# Fitting a nanobody to the helical face of VapC

A binder for this site has to solve two problems at once. The target surface is built from helices, and it sets greasy leucines and aromatic rings right beside charged acids and arginines. Greasy side chains must cover the first group without stranding the second, which needs polar or oppositely charged partners.

The target is ribonuclease VapC from Actinomycetes, the toxin half of a toxin-antitoxin pair; the chain shown may be a single domain. The binder is a nanobody, which meets its target mainly through three loops. The structures here are computed, and every reported effect is a model's judgment of the predicted interface, not a measurement.

Target sequence: MIGYLDTSAFVPLLIAEPSSEPCRRFWDDADVIVSSRLLYVETAAALAQARRMGRLSDETHTESLLLLDRMWSEIDVTEVDDDVVTRAAGLAHELALRGYDAVHCASAEQLNDEDVVAASGDQRLLDAWAELGMATFDTHGQSGHRSRSAAEPSAHDIERSPEAPR

Starting nanobody: QVQLQESGGGLVQAGGSLRLSCVASGRTDHVKSRVWFRQAPGKERKFVAAIFVFGILYAESVKGRFTISRDNAKNTVHLQMNSLKPEDTAVYYCHSLQGPEGDHYWGKGTQVTVSS

Computed backbone of the complex, before any changes:
């Protein structure tokens, strides 16, 4: 699959969160990972906020930044160009998305490939992608392209180990 | 598959300078980010300075005295240490994450000793 992810699906790969396990499965299952140029600054801001809130020490913040740079090198990056911005503006209006979400929405849509699965923990963004007919992966649930069948309970995603950034 | 080699340590009087180098070899990622840590005897390893894609960070205790720089052509990161103090005495380690799983790589370290 071609995996598109937004910041809410990427940050749990760098710092331990309840969604870290499903985000790692999504990352590992993808043949190609794609995201917007915006992902880098959004992620750096999230890590800086985690440091200010005392969730990260200076050392673990530094390690998470090393991991950001390493994983960033694995991502095929889409640019935020005039076509993406124009489409995102329309999607923000039509689907009631915030600007950053609208850019992610447009960026995943422009891949225009049946093998794309778009991952997020944001329900508004997931709903927007579904409205556009895209396959989605909800990082807070047992749904998605390579998830278990609907007959299997989602309770197993709740039993997460805390993970330090590597 | 990745090796980090530190050099440039030694014995210096307080107020002196040293320049450390960290050379990366083997199958390195194109990412050039590096972190310097130091460890005094019986103490925990402490962050000193780092160079990332977005820029440079320093520990508060070394700001204005230490300068990190990168030579991408040689896969080398330098740490220029000026106005050295006895409390800077430590083994200095170069650190990076490399490979598809973000494996931790550390150099063997280089001793810096600052005499009073």
């Amino acid at each position: 699959m071609i995996g598109y992810l937004d910041t809410s699906a990427f940050v749990p790969l760098l710092i331990a969160e309840p969604s870290s396990e499903p985000c790692r499965r999504f990352w590992d299952d993808a043949d190609v990972i794609v995201s917007s140029r915006l992902l880098y600054v959004e992620t750096a801001a999230a890590l800086a906020q985690a440091r200010r809130m005392g969730r990260l020490s200076d050392e673990t913040h530094t390690e998470s930044l090393l991991l950001l740079d390493r994983m960033w090198s694995e991502i095929d990056v889409t640019e935020v160009d005039d076509d993406v911005v124009t489409r995102a503006a329309g999607l923000a209006h039509e689907l009631a998305l915030r600007g950053y979400d609208a850019v992610h929405c447009a960026s995943a849509e422009q891949l225009n490939d049946e093998d794309v699965v778009a991952a997020s923990g944001d329900q508004r963004l997931l709903d927007a992608w579904a409205e556009l007919g895209m396959a989605t992966f909800d990082t807070h649930g047992q749904s998605g392209h390579r998830s278990r069948s609907a007959a299997e309970p989602s309770a197993h995603d709740i039993e997460r180990s805390p993970e330090a950034p590597r | 598959q990745v090796q980090l080699q530190e050099s440039g340590g030694g014995l210096v009087q307080a107020g002196g300078s040293l320049r450390l180098s960290c050379v990366a070899s083997g199958r390195t990622d194109h990412v050039k980010s590096r972190v310097w840590f130091r460890q005094a005897p019986g103490k925990e390893r402490k962050f000193v300075a780092a160079i990332f894609v977005f820029g440079i960070l320093y520990a508060e205790s070394v700001k204005g005295r230490f300068t990190i720089s990168r030579d991408n052509a040689k896969n080398t990161v330098h740490l220029q240490m000026n106005s050295l103090k006895p409390e800077d005495t430590a083994v200095y380690y170069c650190h990076s994450l490399q490979g598809p799983e973000g494996d931790h790589y550390w150099g063997k370290g280089t001793q810096v000793t600052v005499s009073s």

Numbering runs sequentially along each chain, not by an antibody scheme. In the starting model, the binder's Val35, Phe52, Phe54 and Leu97 cover the target's Thr62 and Leu65 to Leu67. Binder Asp29 forms a salt bridge with target Arg70, Ser33 hydrogen-bonds to Asp69, and His95 hydrogen-bonds to Glu63. This is the first working design. A mutant replaces it only if predicted to bind better.

## The first and third loops, around Asp69 and Arg70

Mutant p.Asp103Asn, target affinity versus the working design: predicted much lower. Asp103 sits in the third loop and has no steady contact with the target. The swap removes a negative charge at nearly constant size. The mutant's pose is too uncertain to read, and the contacts don't explain the loss.

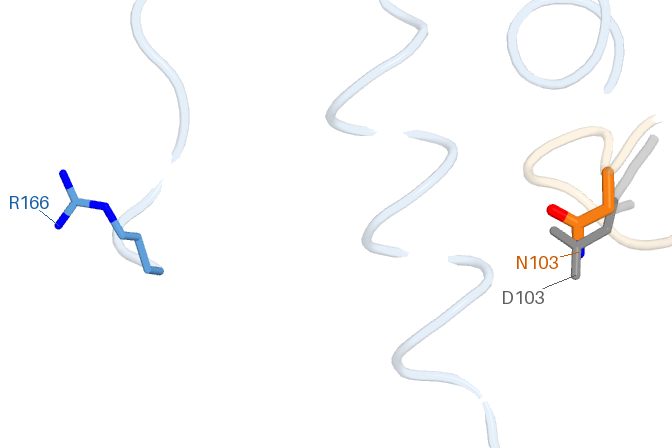
Close-up of p.Asp103Asn, with the old side chain in gray, the new one in orange and target Arg166 in blue. Each close-up shows one of several predicted models, with close polar atoms joined by dashes; the discussion ignores those that don't recur across predictions.

The entry for p.Ser33Val + p.Val53Leu + p.Leu97Ile lists its predicted effect on binding as strongly unfavorable. In the working design, Ser33 hydrogen-bonds to target Asp69, Val53 touches Tyr40 and Asp69, and Leu97 covers Leu66 and Leu67. The new contacts can't be trusted. One likely factor is that valine has no hydroxyl to offer Asp69, though three swaps share the result.

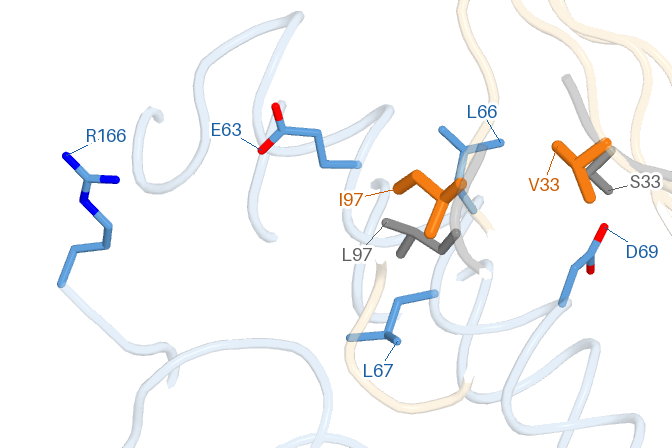
Close-up of p.Leu97Ile and p.Ser33Val near target Glu63, Leu66, Leu67, Asp69 and Arg166.

Binding to the target is what is examined for p.Val35Leu + p.Gly99Ala + p.Gly102Asp, and the predicted result is a large loss relative to the working design. Val35 rests on target Thr62 and Leu66, Gly99 gives Arg70 a backbone hydrogen bond, and Gly102 only grazes Arg70. All three swaps add bulk, which may be hard to fit here. The model settles on no dependable pose, so the blame stays shared.

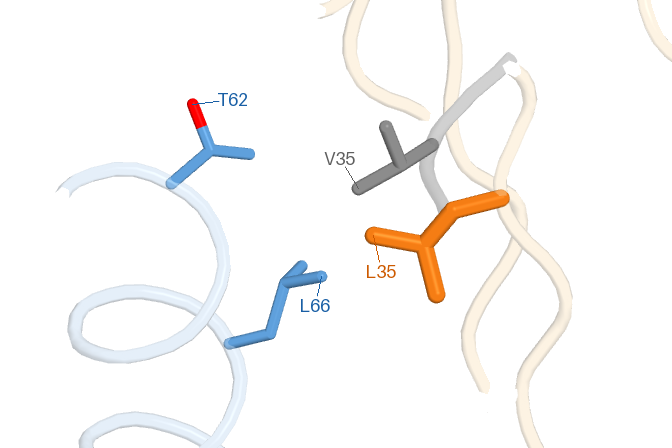
Close-up of p.Val35Leu beside target Thr62 and Leu66.

The third-loop swap p.Gly102Gln is worth a look, because it is predicted to impair binding to the target. Gly102 has only a marginal contact with target Arg70. Glutamine puts a long polar side chain where there was none, and that may disturb the loop. Its own contacts are not modelled reliably.

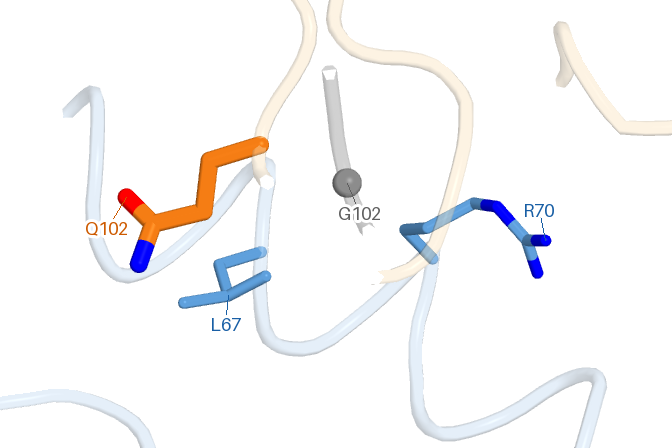
Close-up of p.Gly102Gln near target Leu67 and Arg70.

Scoring p.Val31Leu + p.Leu97Ile + p.Pro100Val suggests poorer predicted binding to the target. Beforehand, Val31 lies against target Asp69, Leu97 covers Leu66 and Leu67, and Pro100 makes a backbone hydrogen bond to Arg70. Afterward, no placement is firm enough to interpret. Leucine at 31 may simply add greasy bulk beside a charged acid, but this mutant can't isolate that.

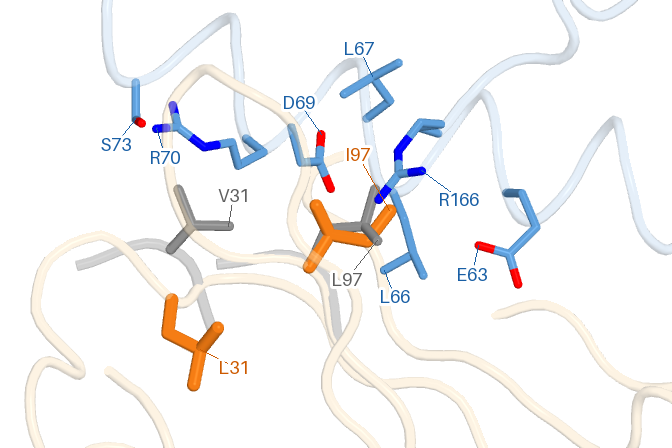
Close-up of p.Leu97Ile and p.Val31Leu, laid onto the earlier design's pose, near target Glu63, Leu66, Leu67, Asp69, Arg70, Ser73 and Arg166.

Mutant p.Val31Leu, alone, target affinity versus the working design: predicted much lower. Here the first-loop swap is isolated, and it is enough to cause a large predicted loss. The same inference holds: Asp69 gains nothing from a larger greasy neighbor. The resulting pose is again unreliable.

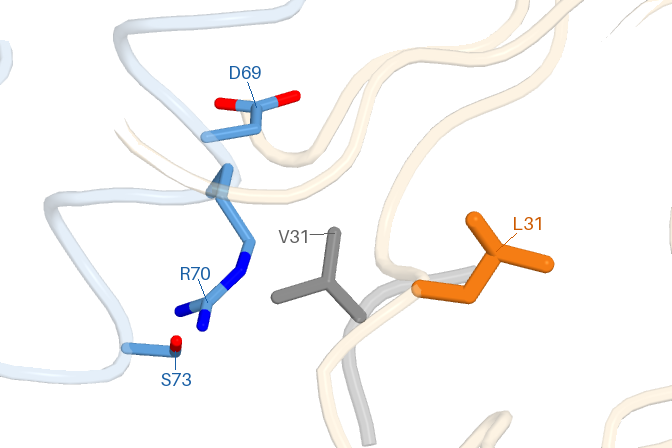
Close-up of p.Val31Leu near target Asp69, Arg70 and Ser73.

## The second and third loops, across Tyr40, Leu66 and Asp69

The entry for p.Val53Arg + p.Leu97Ile + p.His104Phe lists its predicted effect on binding as strongly favorable. Arg53 keeps the backbone hydrogen bond to target Asp69. Its side chain adds a salt bridge with Asp69 and a hydrogen bond to that residue's backbone, while also lying along Tyr40 and Trp72. Ile97 still covers Leu66 and Leu67 and now reaches Arg70. Phe104 covers Glu63 and Leu66, where His104 only brushed Glu63. Opposite charges at 53 and 69 plausibly help, but the three swaps share the credit. Gly99 loses its backbone bond to Arg70. This mutant becomes the working design.

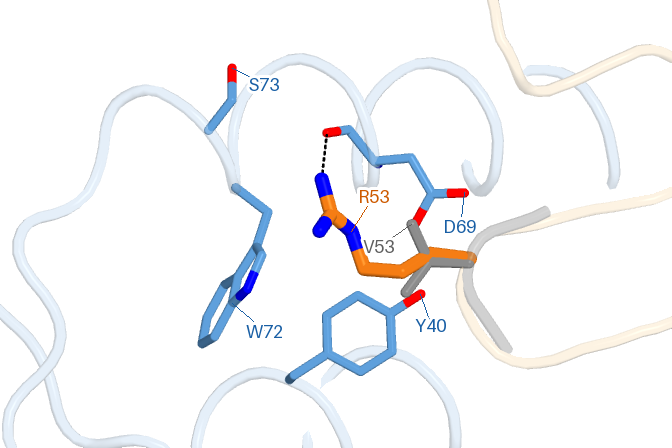
Close-up of p.Val53Arg near target Tyr40, Asp69, Trp72 and Ser73.

Binding to the target is what is examined for p.Arg53Trp + p.Phe54Val + p.Ser96Phe, and the predicted result is a large loss relative to the working design. Arg53 has the contacts just described, Phe54 covers target Tyr40 and Leu65, and Ser96 barely reaches Leu66. Tryptophan can't replace arginine's charge opposite Asp69, a plausible part of the loss. No clear pose emerges to show more.

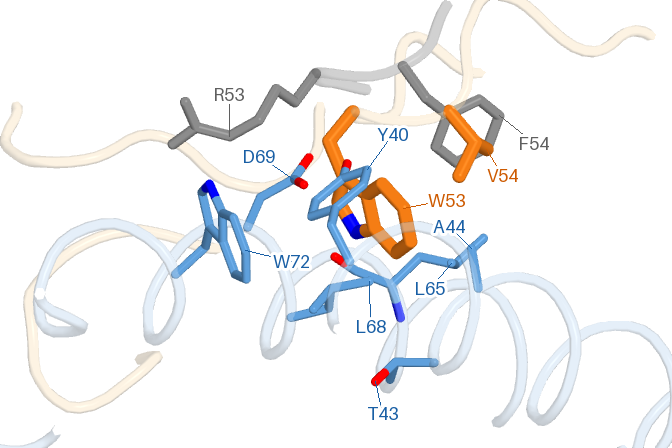
Close-up of p.Arg53Trp and p.Phe54Val, laid onto the earlier design's pose, near target Tyr40, Thr43, Ala44, Leu65, Leu68, Asp69 and Trp72.

The combination p.Phe54Ser + p.Pro100Ser + p.Phe104Trp is worth a look, because it is predicted to impair binding to the target severely. Phe54 covers target Tyr40 and Leu65, Phe104 covers Glu63 and Leu66, and Pro100 just grazes Arg70 and Glu74. Serine at 54 probably gives up greasy cover. The model is unsure of the new arrangement, so the swaps can't be separated.

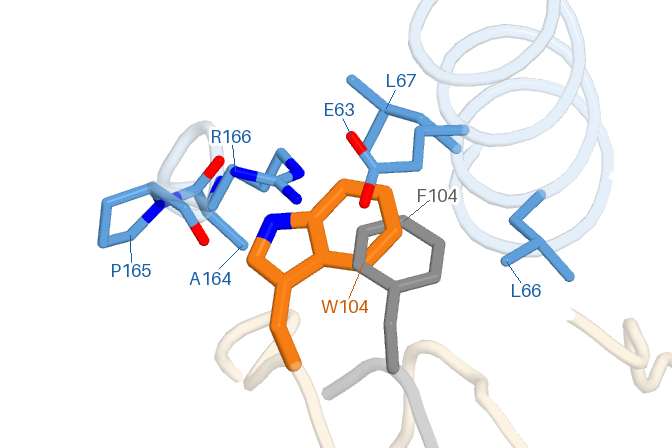
Close-up of p.Phe104Trp near target Glu63, Leu66, Leu67, Ala164, Pro165 and Arg166.

Scoring p.Val35Thr + p.Ile97Tyr + p.Phe104Pro suggests much poorer predicted binding to the target. All three positions touch target Leu66: Val35 also meets Thr62, Ile97 also meets Leu67 and Arg70, and Phe104 also meets Glu63. Threonine is more polar than valine, and proline lacks phenylalanine's ring, so greasy cover may suffer. The mutant's own contacts remain unresolved.

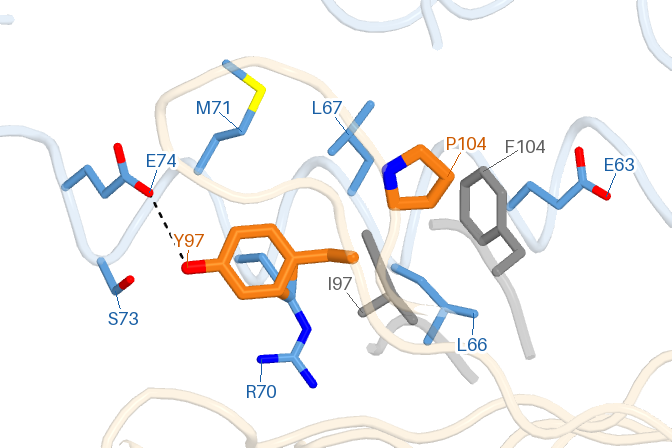
Close-up of p.Ile97Tyr and p.Phe104Pro near target Glu63, Leu66, Leu67, Arg70, Met71, Ser73 and Glu74.

Mutant p.Arg53Lys + p.Phe54Thr + p.Leu57Tyr, target affinity versus the working design: predicted much lower. Lysine keeps the positive charge facing target Asp69, so lost charge is a poor explanation. Threonine at 54 lacks the ring that covers Tyr40 and Leu65, a likelier factor. Leu57 is only marginally near Leu65. With no trustworthy pose, the cause stays open.

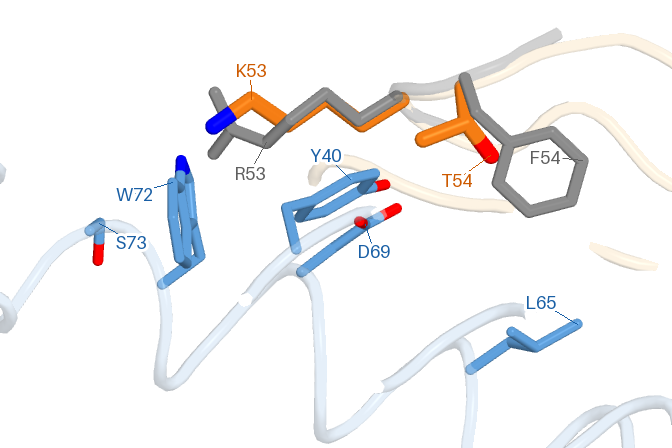
Close-up of p.Arg53Lys and p.Phe54Thr, laid onto the earlier design's pose, near target Tyr40, Leu65, Asp69, Trp72 and Ser73.

## The flank of the first loop and the turn of the second

The entry for p.Lys32Asn lists its predicted effect on binding as favorable. This first-loop residue has no steady target contact before or after. Elsewhere, Val31 again rests on target Asp69, and Gly99 and Pro100 both make backbone hydrogen bonds to Arg70. The swap removes a positive charge, but the contacts don't show how that brings the others back. The mutant becomes the working design.

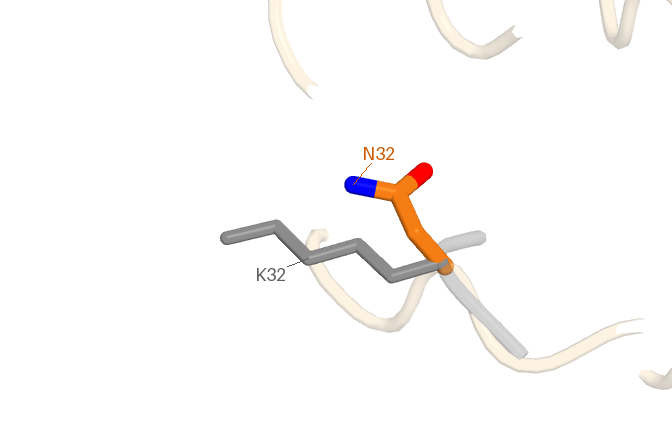
Close-up of p.Lys32Asn, with no target residue close enough to be drawn.

Binding to the target is what is examined for p.Arg53Gln + p.Gly55Phe + p.Pro100Val, and the predicted result is a gain over the working design. Arg53 now sits close to target Arg37, a like charge, while touching Tyr40 and Trp72. Gln53 gives up those two rings but keeps the backbone hydrogen bond to Asp69 and rests against it. Phe55 covers Tyr40 and Leu65, where glycine had no steady contact. Val100 trades a backbone bond to Arg70 for contact with Arg70 and Met71. Phe54 shifts from Leu65 to Trp72. Easing the charge clash and adding an aromatic ring both plausibly help, in unknown shares. This mutant is carried forward.

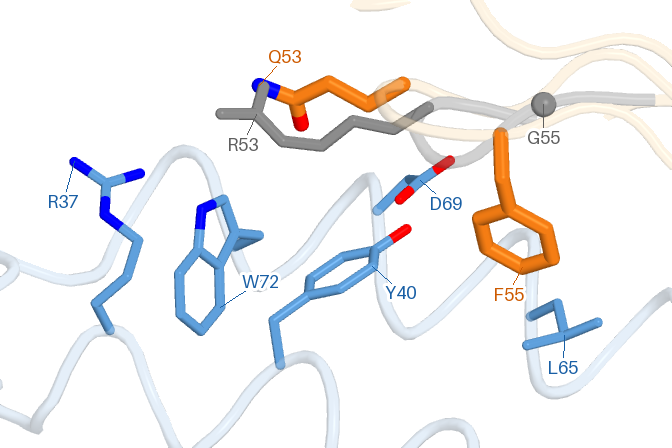
Close-up of p.Arg53Gln and p.Gly55Phe near target Arg37, Tyr40, Leu65, Asp69 and Trp72.

The third-loop swap p.Gln98Glu is worth a look, because it is predicted not to move binding to the target appreciably. Residue 98 has no steady target contact with either side chain, which fits a small effect. Around it, Asp29 forms a salt bridge with target Arg70 and Val31 touches Asp69, while His30 leaves Arg70. Why these changes bring no net gain is unclear. The working design stays.

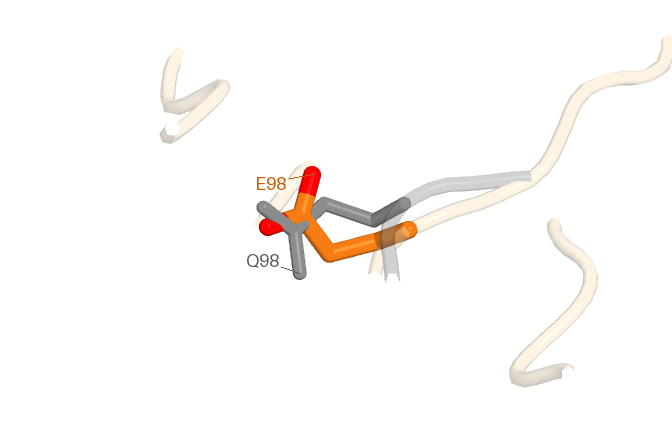
Close-up of p.Gln98Glu, with no target residue close enough to be drawn.

## The aromatic residues over the leucines

Scoring p.Phe52Asn + p.Ile97Trp + p.Gly99Asp suggests much poorer predicted binding to the target. Phe52 covers target Leu65, Leu66 and Asp69, Ile97 covers Leu66, Leu67 and Arg70, and Gly99 lies at the margin of Leu67 and Arg70. Asparagine is smaller and polar, a poor match for leucines. The pose is too vague to divide the loss.

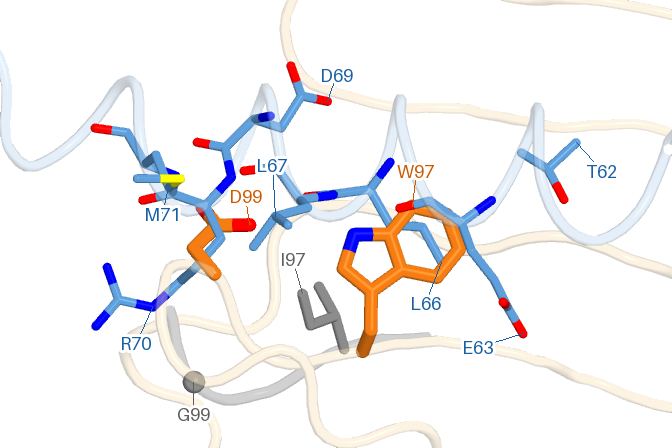
Close-up of p.Ile97Trp and p.Gly99Asp, laid onto the earlier design's pose, near target Thr62, Glu63, Leu66, Leu67, Asp69, Arg70 and Met71.

Mutant p.Phe54Pro + p.Ser96Ile + p.Gly102Ala, target affinity versus the working design: predicted much lower. Phe54 lies against target Tyr40 and Trp72, and proline has no aromatic ring to meet them. Ser96 and Gly102 make only slight contact, with Leu66 and Leu67 respectively. The inference points to 54, but no mutant isolates it.

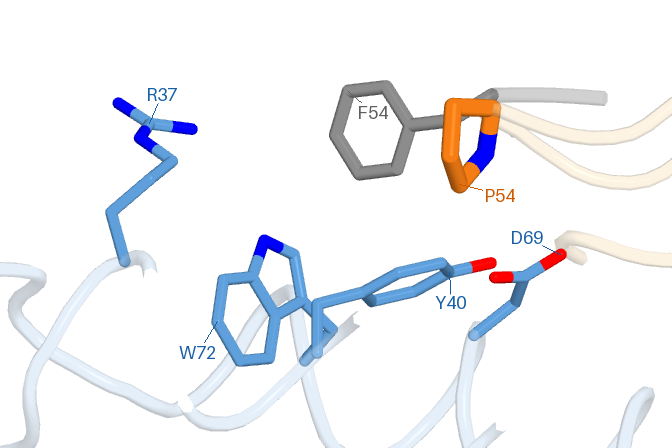
Close-up of p.Phe54Pro, laid onto the earlier design's pose, near target Arg37, Tyr40, Asp69 and Trp72.

## The overall best design

The best design is the one containing p.Arg53Gln + p.Gly55Phe + p.Pro100Val. Relative to the start, it carries Asn32, Gln53, Phe55, Ile97, Val100 and Phe104. Its predicted gain over the start is large, and its interface is modelled with confidence.

Final nanobody: QVQLQESGGGLVQAGGSLRLSCVASGRTDHVNSRVWFRQAPGKERKFVAAIFQFFILYAESVKGRFTISRDNAKNTVHLQMNSLKPEDTAVYYCHSIQGVEGDFYWGKGTQVTVSS

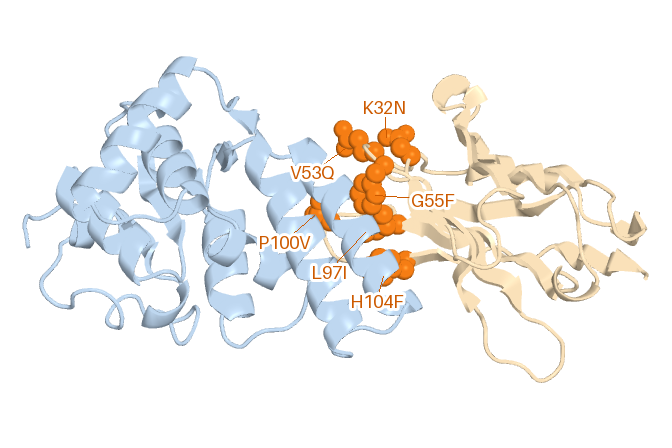
The whole final complex, with the target in pale blue, the binder in pale orange and the side chains that differ from the start as orange spheres.

## What this target wants from a binder

The predictions favor a greasy, largely aromatic cover over the target's leucines and rings. Binder Phe52, Phe54 and Phe55 span Tyr40, Leu65, Leu66 and Trp72. Every replacement tried at 54 (valine, serine, threonine, proline) falls in a losing mutant, though always with other swaps. Val35, Ile97 and Phe104 extend the cover around Leu66. Isoleucine at 97 appears in both losing and winning mutants, so its value seems to depend on its company; the larger tyrosine and tryptophan appear only in losing ones.

Around Asp69, the predictions favor polar partners: Ser33, and glutamine at 53, which also avoids placing a positive charge near Arg37. Arginine at 53 also features in a winning mutant, so charge there is not ruled out.

Things to avoid are leucine at 31 and glutamine at 102, each predicted to hurt alone, and bulk at Gly99, where the evidence is only from combinations. Asp103 is best kept and Asn32 is favored, even though neither touches the target steadily: a residue can matter in these predictions without a contact that explains why.